Shaping a nanobody to the surface of a Ysc84 domain protein

The surface that the binder covers is a group of β-strands and neighboring loops, rich in glycine, alanine and valine, with a few polar and charged side chains among them. It belongs to a Ysc84 actin-binding domain-containing protein from Campylobacterota, and the sequence used here may represent one domain of that protein. Nothing is measured in the laboratory: both the structures and the effects of mutations are computed predictions.

The target sequence is: MKTNFLKTLLLLTLFLGTALHADFINQPKEIIDANANAAIQQFYKDVKGGEAFLSKVKGYLVFPSVVKAGFVVGGKYGEGVLRVDGKSVGYYSIAAGSVGFQLGAQKASYIIAFVTQDALDKFMKSNGWEAGVDGAITVAKWGAGTDISTISYQNPIYAFVFGEKGLMYNLNLEGTKFTKLNR

The starting binder is a nanobody with the sequence: EVQLVESGGGVVQPGGSLRLSCAASGFILRFYLTYWYRQAAGIERELIAAIDNDGNTHYVDSVKGRFTISRDNSENTMYLQMNSLRAEDTGLYYCARFEVPPSDDHFGFDLIWGQGTLVTVSS

The predicted pose of the binder on its target:
């Protein structure tokens, strides 16, 4: 099979994704919650002070699996949960445009922590919240070994992006859209 | 209002160069996946290049090595540098922006289009 034919076939298949029913779309809330719990445990393992930090913030989103879907006209997509006082209070999607020809989806876990109550309240009241437009998200840049529970956080919203090799840095979340799901 | 306005099209000889501009208004260009498409007479629009918010780029094989997508964030403008132009590069060139429509229950994408700028490569 020629490389161009394979690219064309994969693009058509992914672009018609609703016909193929990907497992990362329209997940039941019980599945989102279970996967979020696993991602949180991985965060505690990878990030010193992570558990203490999440107990101090006003709330946090967990997107356990954000994947690239589609090639050429591609996107990142994931489904997640907002946790406040340890309880699931809402379910959300995360989406952004992304360039990538991948025969396997790159995936990562995202935790978006609301340090201030005002930021959490504005997020929860929004009808579609967009990073850089409705508020800034600061991507965590502290190295391995830093106890993040001891940091003096100057910004209202922080993101931790992590994969199989731990925290990921030098990421840009501007233009990322968060949409409340009916779950 | 979100708008994309292309400019820089014209007539050029084979082997020549041309730089297209896509001026964005109503949004911050660098936040979004944006594209160049072209449309030759009688053919559907085809993607030729894309750049995302991280600066990752993609080119179709027919323009790879000849065309370069870039942007100037201070001017909120995307560019397409086209070198070694060929007759088959003749067409109407559009810029476009990726859009996530407001949908609470499914994954979907759309495009916001500019008006186009004409490039003619002829002797």
């Amino acid at each position: 099979m020629k490389t161009n034919f394979l690219k064309t076939l994969l693009l058509l298949t992914l672009f018609l994704g609703t016909a193929l029913h990907a497992d990362f779309i329209n997940q039941p809330k019980e599945i989102i919650d279970a996967n979020a719990n696993a991602a949180i445990q991985q965060f505690y393992k990878d990030v010193k002070g992570g558990e203490a930090f999440l107990s101090k913030v006003k709330g946090y989103l967990v997107f356990p699996s954000v994947v690239k879907a589609g090639f050429v006209v591609g996107g990142k997509y994931g489904e997640g949960v907002l946790r406040v006082d340890g309880k699931s209070v809402g379910y959300y999607s995360i989406a952004a445009g992304s360039v990538g020809f991948q025969l396997g989806a790159q995936k990562a876990s995202y935790i978006i922590a609301f340090v201030t109550q005002d930021a959490l309240d504005k997020f929860m009241k929004s009808n579609g919240w967009e990073a850089g437009v409705d508020g800034a998200i600061t991507v965590a840049k502290w190295g391995a070994g830093t106890d993040i529970s001891t940091i003096s956080y100057q910004n209202p919203i922080y993101a931790f992006v992590f994969g199989e090799k731990g925290l990921m840095y030098n990421l840009n979340l501007e233009g990322t859209k968060f949409t409340k799901l009916n779950r | 209002e979100v708008q994309l306005v292309e400019s820089g099209g014209g007539v050029v000889q084979p082997g020549g160069s041309l730089r297209l501009s896509c001026a964005a208004s109503g949004f911050i260009l660098r936040f979004y996946l944006t594209y160049w498409y072209r449309q030759a007479a009688g053919i559907e629009r085809e993607l030729i290049a894309a750049i995302d918010n991280d600066g990752n780029t993609h080119y179709v094989d027919s323009v790879k090595g000849r065309f370069t997508i870039s942007r100037d964030n201070s001017e909120n403008t995307m560019y397409l540098q086209m070198n070694s132009l060929r007759a088959e590069d003749t067409g109407l060139y559009y810029c476009a922006r990726f859009e996530v429509p407001p949908s609470d229950d499914h994954f979907g994408f759309d495009l916001i289009w500019g008006q186009g700028t004409l490039v003619t490569v002829s002797s």

Numbering runs sequentially along each chain and follows no antibody scheme. In the starting model, CDR1 meets the target's Glu130 and Glu174, CDR2 hydrogen-bonds to exposed target backbone, and CDR3 lies across the strands bearing the target's Gly75 and Ala96. Every mutation is in the binder, and each round is built on and compared with the best design so far.

Round 1 makes P102V, replacing a CDR3 proline that only grazes the target's Lys177. The calculation shows essentially no change, and the proline stays. The valine finds no steady partner, although the pose shifts and the binder's Asp104 gains a salt bridge to the target's Arg183 and a hydrogen bond to its Asn182 backbone. These added contacts bring no net predicted benefit.

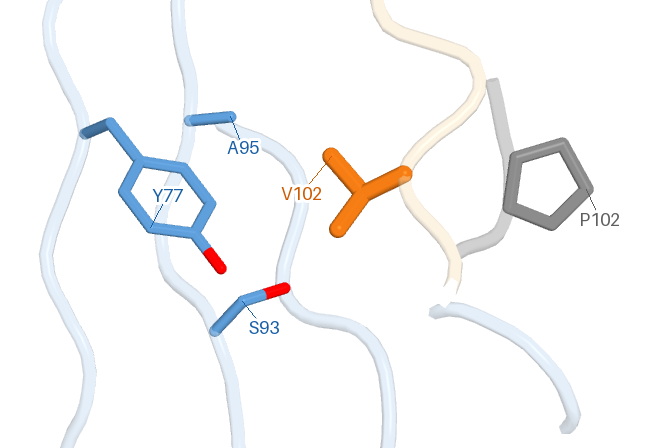
P102V near target Tyr77, Ser93 and Ala95, with the old binder laid onto the new pose, the old side chain gray, the new one orange and target residues blue. Each close-up shows one of several predicted models, with close polar atoms joined by dashes; the discussion ignores those that don't recur across predictions.

Round 2 combines D54N+F98L+V100I. In CDR2, Asp54 hydrogen-bonds to the backbone of the target's Asn172; in CDR3, Phe98 covers target Gly75, Ala96 and Gly97, and Val100 touches target Ala95 and Lys177. The predicted effect is neutral, and the set is not kept. In a shifted pose, Asn54 retains the hydrogen bond and also rests against Asn172, Leu98 scarcely reaches the strands, and Ile100 lies on target Ala95 and Ala96. Small gains and losses may cancel.

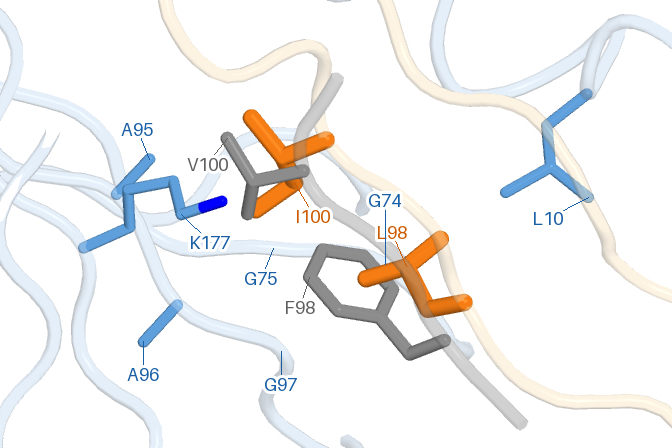
V100I and F98L beside target Gly74, Gly75, Ala95, Ala96, Gly97 and Lys177.

In round 3, Y32F removes the hydroxyl from a CDR1 tyrosine that leans on the target's Glu130 and hydrogen-bonds to it. The result is a large predicted loss, and the binder can no longer be placed reliably. Since the ring is preserved, the bond between hydroxyl and carboxylate is probably an important anchor.

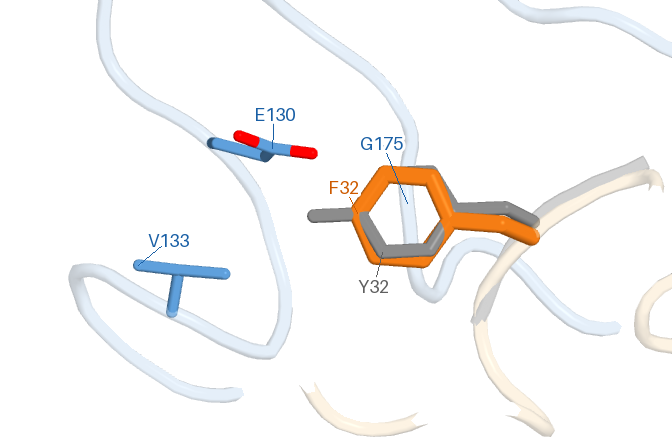
Y32F with target Glu130, Val133 and Gly175.

Round 4 tests S103L at a CDR3 serine in marginal contact with the target's Thr179. The calculation is indifferent, and serine is retained. Leucine makes no lasting contact, which suggests that a hydrophobic side chain here has nothing to bury itself against.

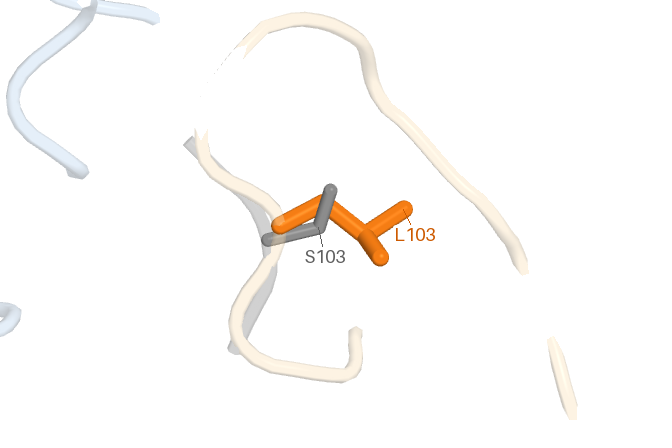
S103L, with no target residue near enough to be drawn.

Round 5 introduces L33G in CDR1, where leucine rests on the target's Gly97 and Ser98. The mutation is strongly disfavored by the calculation, and no dependable pose emerges. A target glycine leaves its strand's backbone open to a side chain from the binder, so removing the leucine probably leaves a gap and may also loosen the loop.

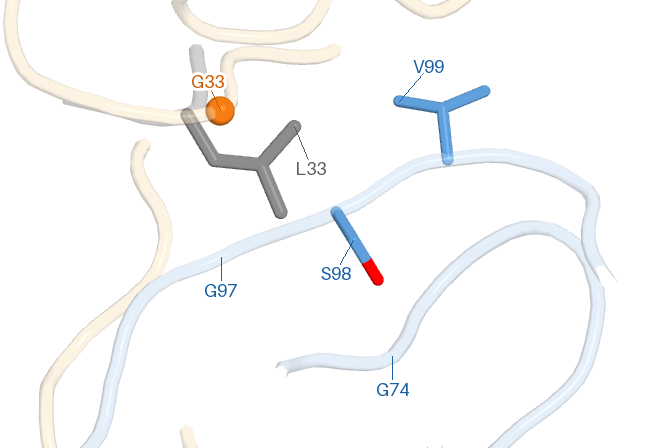
L33G over target Gly74, Gly97, Ser98 and Val99.

Round 6 applies D105S+F107D to CDR3. Asp105 brushes the target's Asn26 and C-terminal residues, while Phe107 sits against target Ile25, Ala69 and Tyr77. A predicted loss follows, with the binder's position left uncertain. Putting a carboxylate on a largely hydrophobic patch is a plausible cause, though the two mutations are not separated.

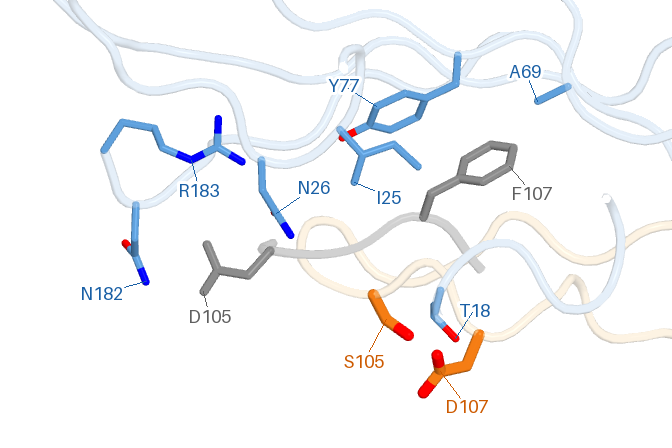
F107D and D105S, with the variant laid onto the earlier design's pose, near target Ile25, Asn26, Ala69, Tyr77 and Arg183.

Round 7 brings together F31Y+D54N+F107V. Phe31 in CDR1 lies on the target's Gly132, Val133 and Glu174, Asp54 bonds to the backbone of target Asn172, and Phe107 occupies the hydrophobic patch just described. The calculation favors the combination, which becomes the best design so far. Tyr31 keeps the same neighbors, Asn54 adds close contact with Asn172 to its hydrogen bond, and Val107 touches only target Tyr77. A neutral amide may suit exposed backbone better than a carboxylate, but D54N was also in the neutral set of round 2, and no single mutation can take the credit.

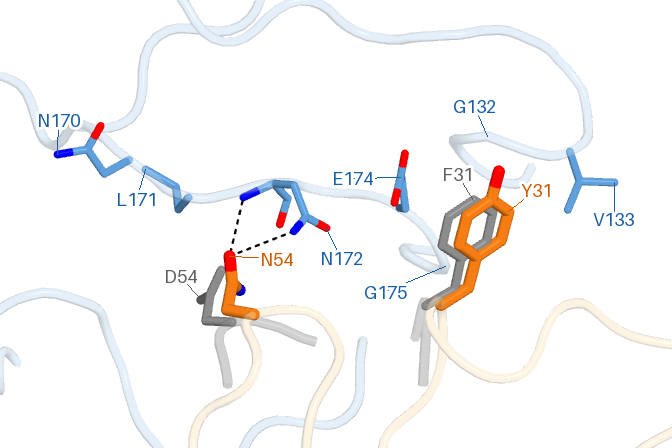
F31Y and D54N among target Gly132, Val133, Leu171, Asn172 and Glu174.

Round 8 makes L33D+V107F. Leu33 now contacts the target's Val73, Gly74, Gly97 and Ser98, and Val107 contacts its Tyr77. The predicted loss is large, and the model settles on no trustworthy arrangement. Because phenylalanine at 107 was accommodated in the starting design, suspicion falls on Asp33, whose charge would have to shed water against a mostly nonpolar surface.

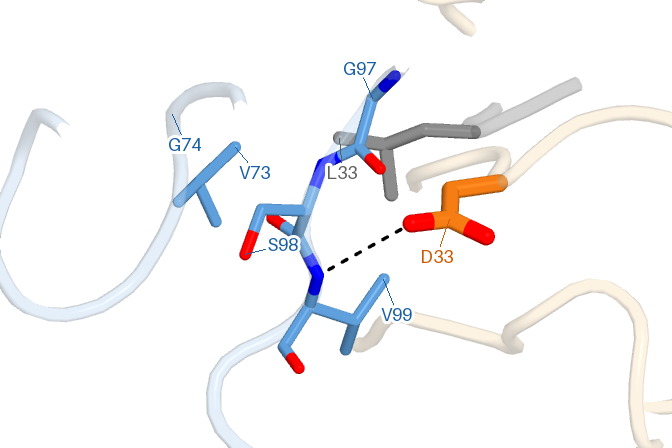
L33D facing target Val73, Gly74, Gly97, Ser98 and Val99.

In round 9, A50V enlarges a CDR2 alanine that touches the target's Val73. The calculation strongly disfavors it and cannot place the binder with confidence. Valine adds only two methyl groups, so the space here is probably too tight for a branched side chain.

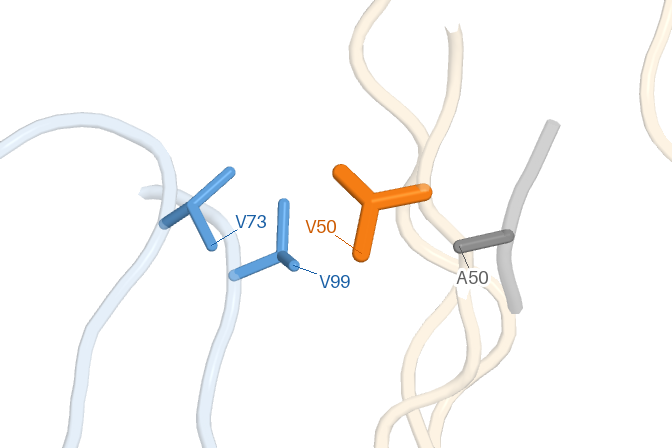
A50V next to target Val73 and Val99.

Round 10 tests Y31F+H106Y. Tyr31 lies on the target's Gly132, Val133 and Glu174, whereas His106 in CDR3 has no consistent partner. The pair gives a predicted gain and is carried forward. The restored Phe31 keeps the same contacts, while Tyr106 settles against target Ile25 and Tyr77 and hydrogen-bonds through its backbone to target Asn26. These new contacts make Tyr106 the likelier contributor, although this round does not isolate it.

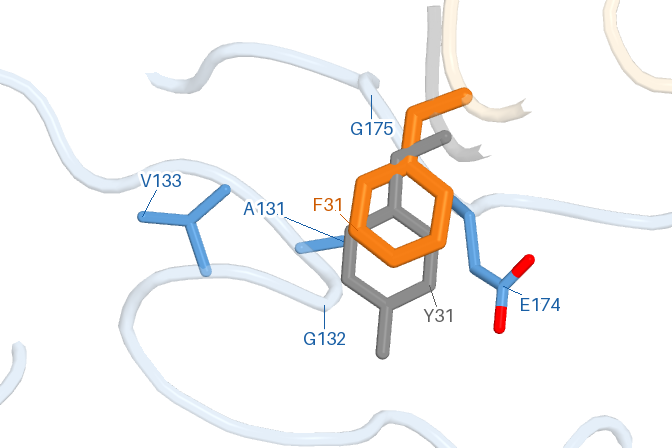
Y31F against target Gly132, Val133 and Glu174.

Round 11 returns to P102V, in a design where Pro102 has no stable contact with the target. This time the mutation is disfavored by the calculation. Val102 merely skims target Ser93, Ala95 and Thr179, and Tyr106 loses all its new contacts, even as Phe98 picks up target Gly74 and Val107 picks up target Tyr77. Proline may hold the loop in a shape that presents Tyr106, which would explain why the same mutation was neutral before that tyrosine was present.

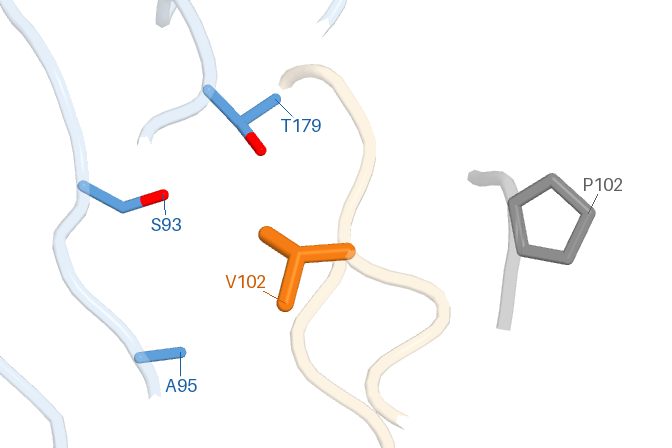
P102V near target Ser93, Ala95 and Thr179, with the old binder laid onto the new pose.

Round 12 introduces N56Y at a CDR2 asparagine resting on the target's Val99. A gain is predicted, and the mutation joins the best design so far. Tyrosine keeps the Val99 contact and extends over target Gly100, where a flat ring probably covers the exposed backbone better than a short amide can.

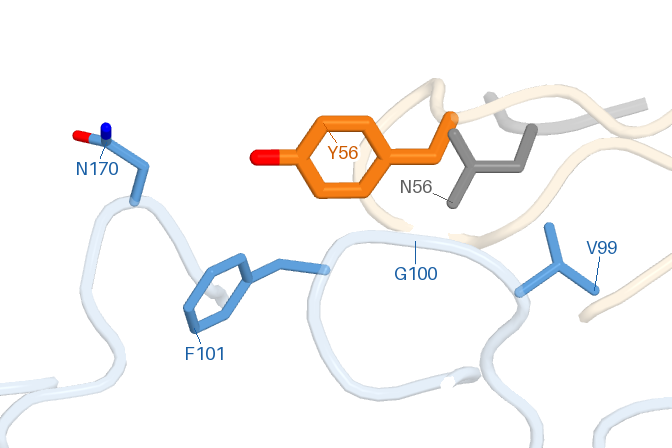
N56Y with target Val99, Gly100, Phe101 and Asn170.

Round 13 combines L33F+T57V. Leu33 spans the target's Gly74, Gly97, Ser98 and Val99, while Thr57 in CDR2 only just reaches that same valine. The outcome is a large predicted loss, without a credible pose. An oversized ring at the closely surrounded position 33 would fit the earlier hints that both size and polarity matter there, but T57V may contribute.

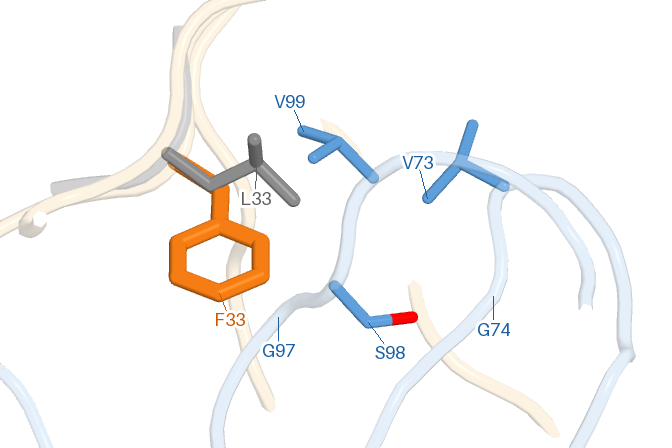
L33F amid target Val73, Gly74, Gly97, Ser98 and Val99.

In round 14, Y106N replaces the tyrosine that now lies against the target's Ile25, Ala69 and Tyr77 and hydrogen-bonds to its Gly70 backbone. The calculation disfavors the mutation. The pose shifts, Asn106 makes only glancing contact with target Lys7, and the binder's Asp105 loses a salt bridge to target Arg183. Asparagine seems too short and polar to stand in for the ring.

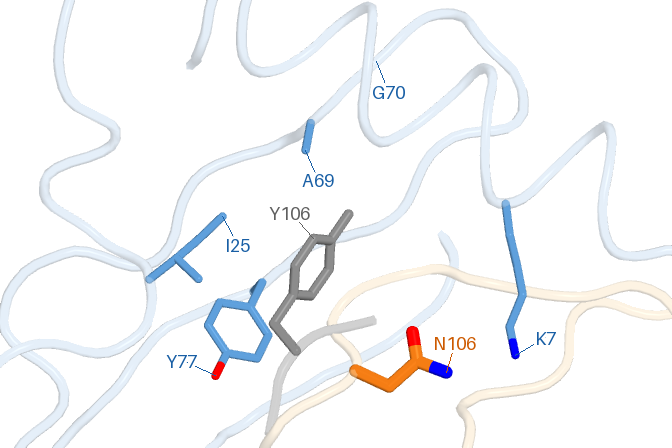
Y106N with target Lys7, Ile25, Ala69, Gly70 and Tyr77.

Round 15 applies F31K+D52Q+Y56M. Phe31 covers the target's Gly132, Val133 and Glu174, and Tyr56 covers its Val99 and Gly100. Asp52 in CDR2 hydrogen-bonds to target Ser98 and to the backbone of Val99 and Gly100. The set is heavily disfavored by the calculation, leaving no pose reliable enough to inspect. Two rings disappear at once, and the longer glutamine may disturb the hydrogen bonds, so the loss cannot be assigned to one position.

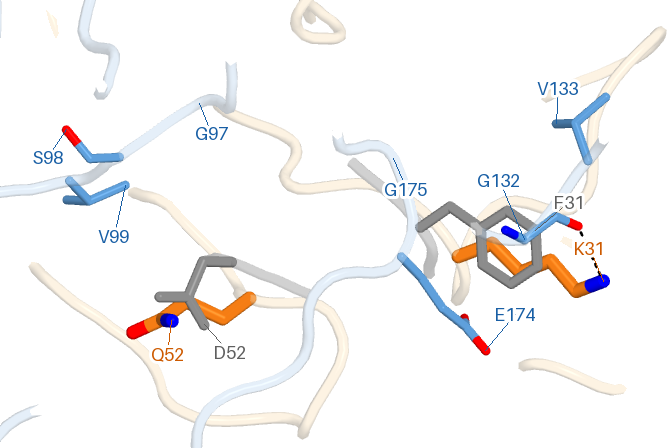
F31K and D52Q near target Ser98, Val99, Gly132, Val133 and Glu174.

Round 16 makes H58L, at a CDR2 histidine touching the target's Val99. This yields a predicted gain, and leucine is kept. It touches the same valine, so the contacts alone do not explain the result, though an aliphatic side chain may be a better neighbor for valine than a polar imidazole.

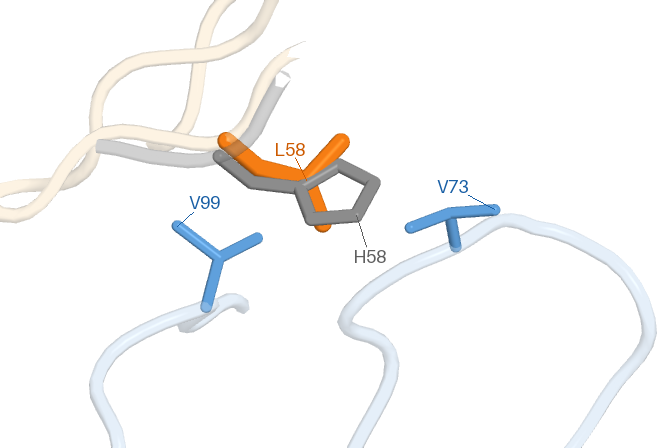
H58L beside target Val73 and Val99.

Round 17 tests Y106V, with the tyrosine lying on the target's Ile25 and Tyr77 and bonded to its Gly70 backbone. The prediction is a loss, and tyrosine stays. Valine has no persistent contact, suggesting that hydrophobicity is not enough without the tyrosine's reach and perhaps its hydroxyl.

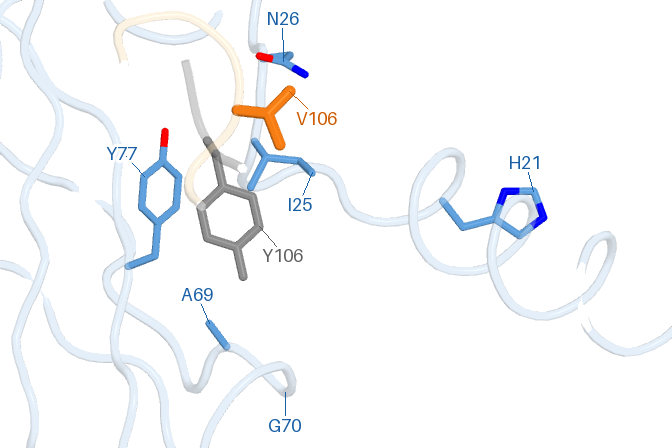
Y106V near target Ile25, Asn26, Ala69, Gly70 and Tyr77.

The best design overall is that of round 16. It carries D54N+N56Y+H58L+H106Y+F107V, shows a large predicted gain over the start, and has a confidently modelled interface.

Its sequence is: EVQLVESGGGVVQPGGSLRLSCAASGFILRFYLTYWYRQAAGIERELIAAIDNNGYTLYVDSVKGRFTISRDNSENTMYLQMNSLRAEDTGLYYCARFEVPPSDDYVGFDLIWGQGTLVTVSS

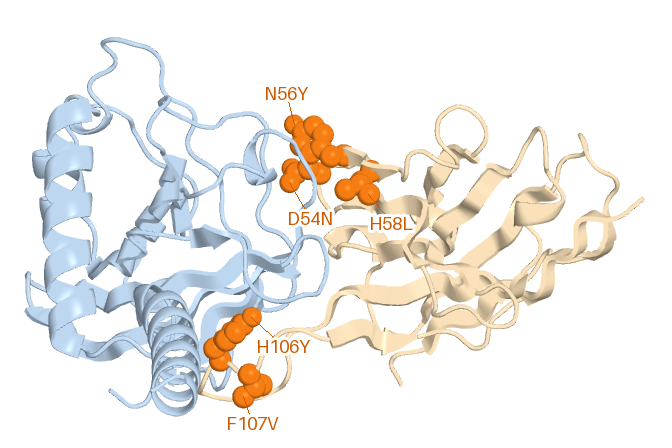
The whole final complex, with the target pale blue, the binder pale orange and the side chains that differ from the start as orange spheres.

The predictions favor a binder that covers this target's small residues with well-fitted nonpolar side chains and supplies partners for its exposed polar groups. In CDR1, that means Tyr32 bonded to target Glu130 and a leucine at 33 over target Gly97 and Ser98, accompanied by an aromatic ring at 31 and a salt bridge from Arg30 to target Glu174. In CDR2, the favored design keeps position 50 small, uses Asp52, Asn53 and Asn54 to hydrogen-bond to target backbone, and sets Tyr56 and Leu58 against target Val99. In CDR3, Phe98, Val100 and Phe109 cover the strands, while Tyr106, apparently supported by Pro102, reaches target Ile25 and Tyr77.

The predictions argue against removing the hydroxyl at 32 or the side chain at 33, enlarging position 50, shortening 106, or exchanging Pro102 for valine once Tyr106 is present. Less directly, from combined mutations, they also argue against charge or extra bulk at 33 and an acidic residue at 107. Added hydrophobicity brings no predicted benefit at 102 or 103, where the side chains hardly reach the target.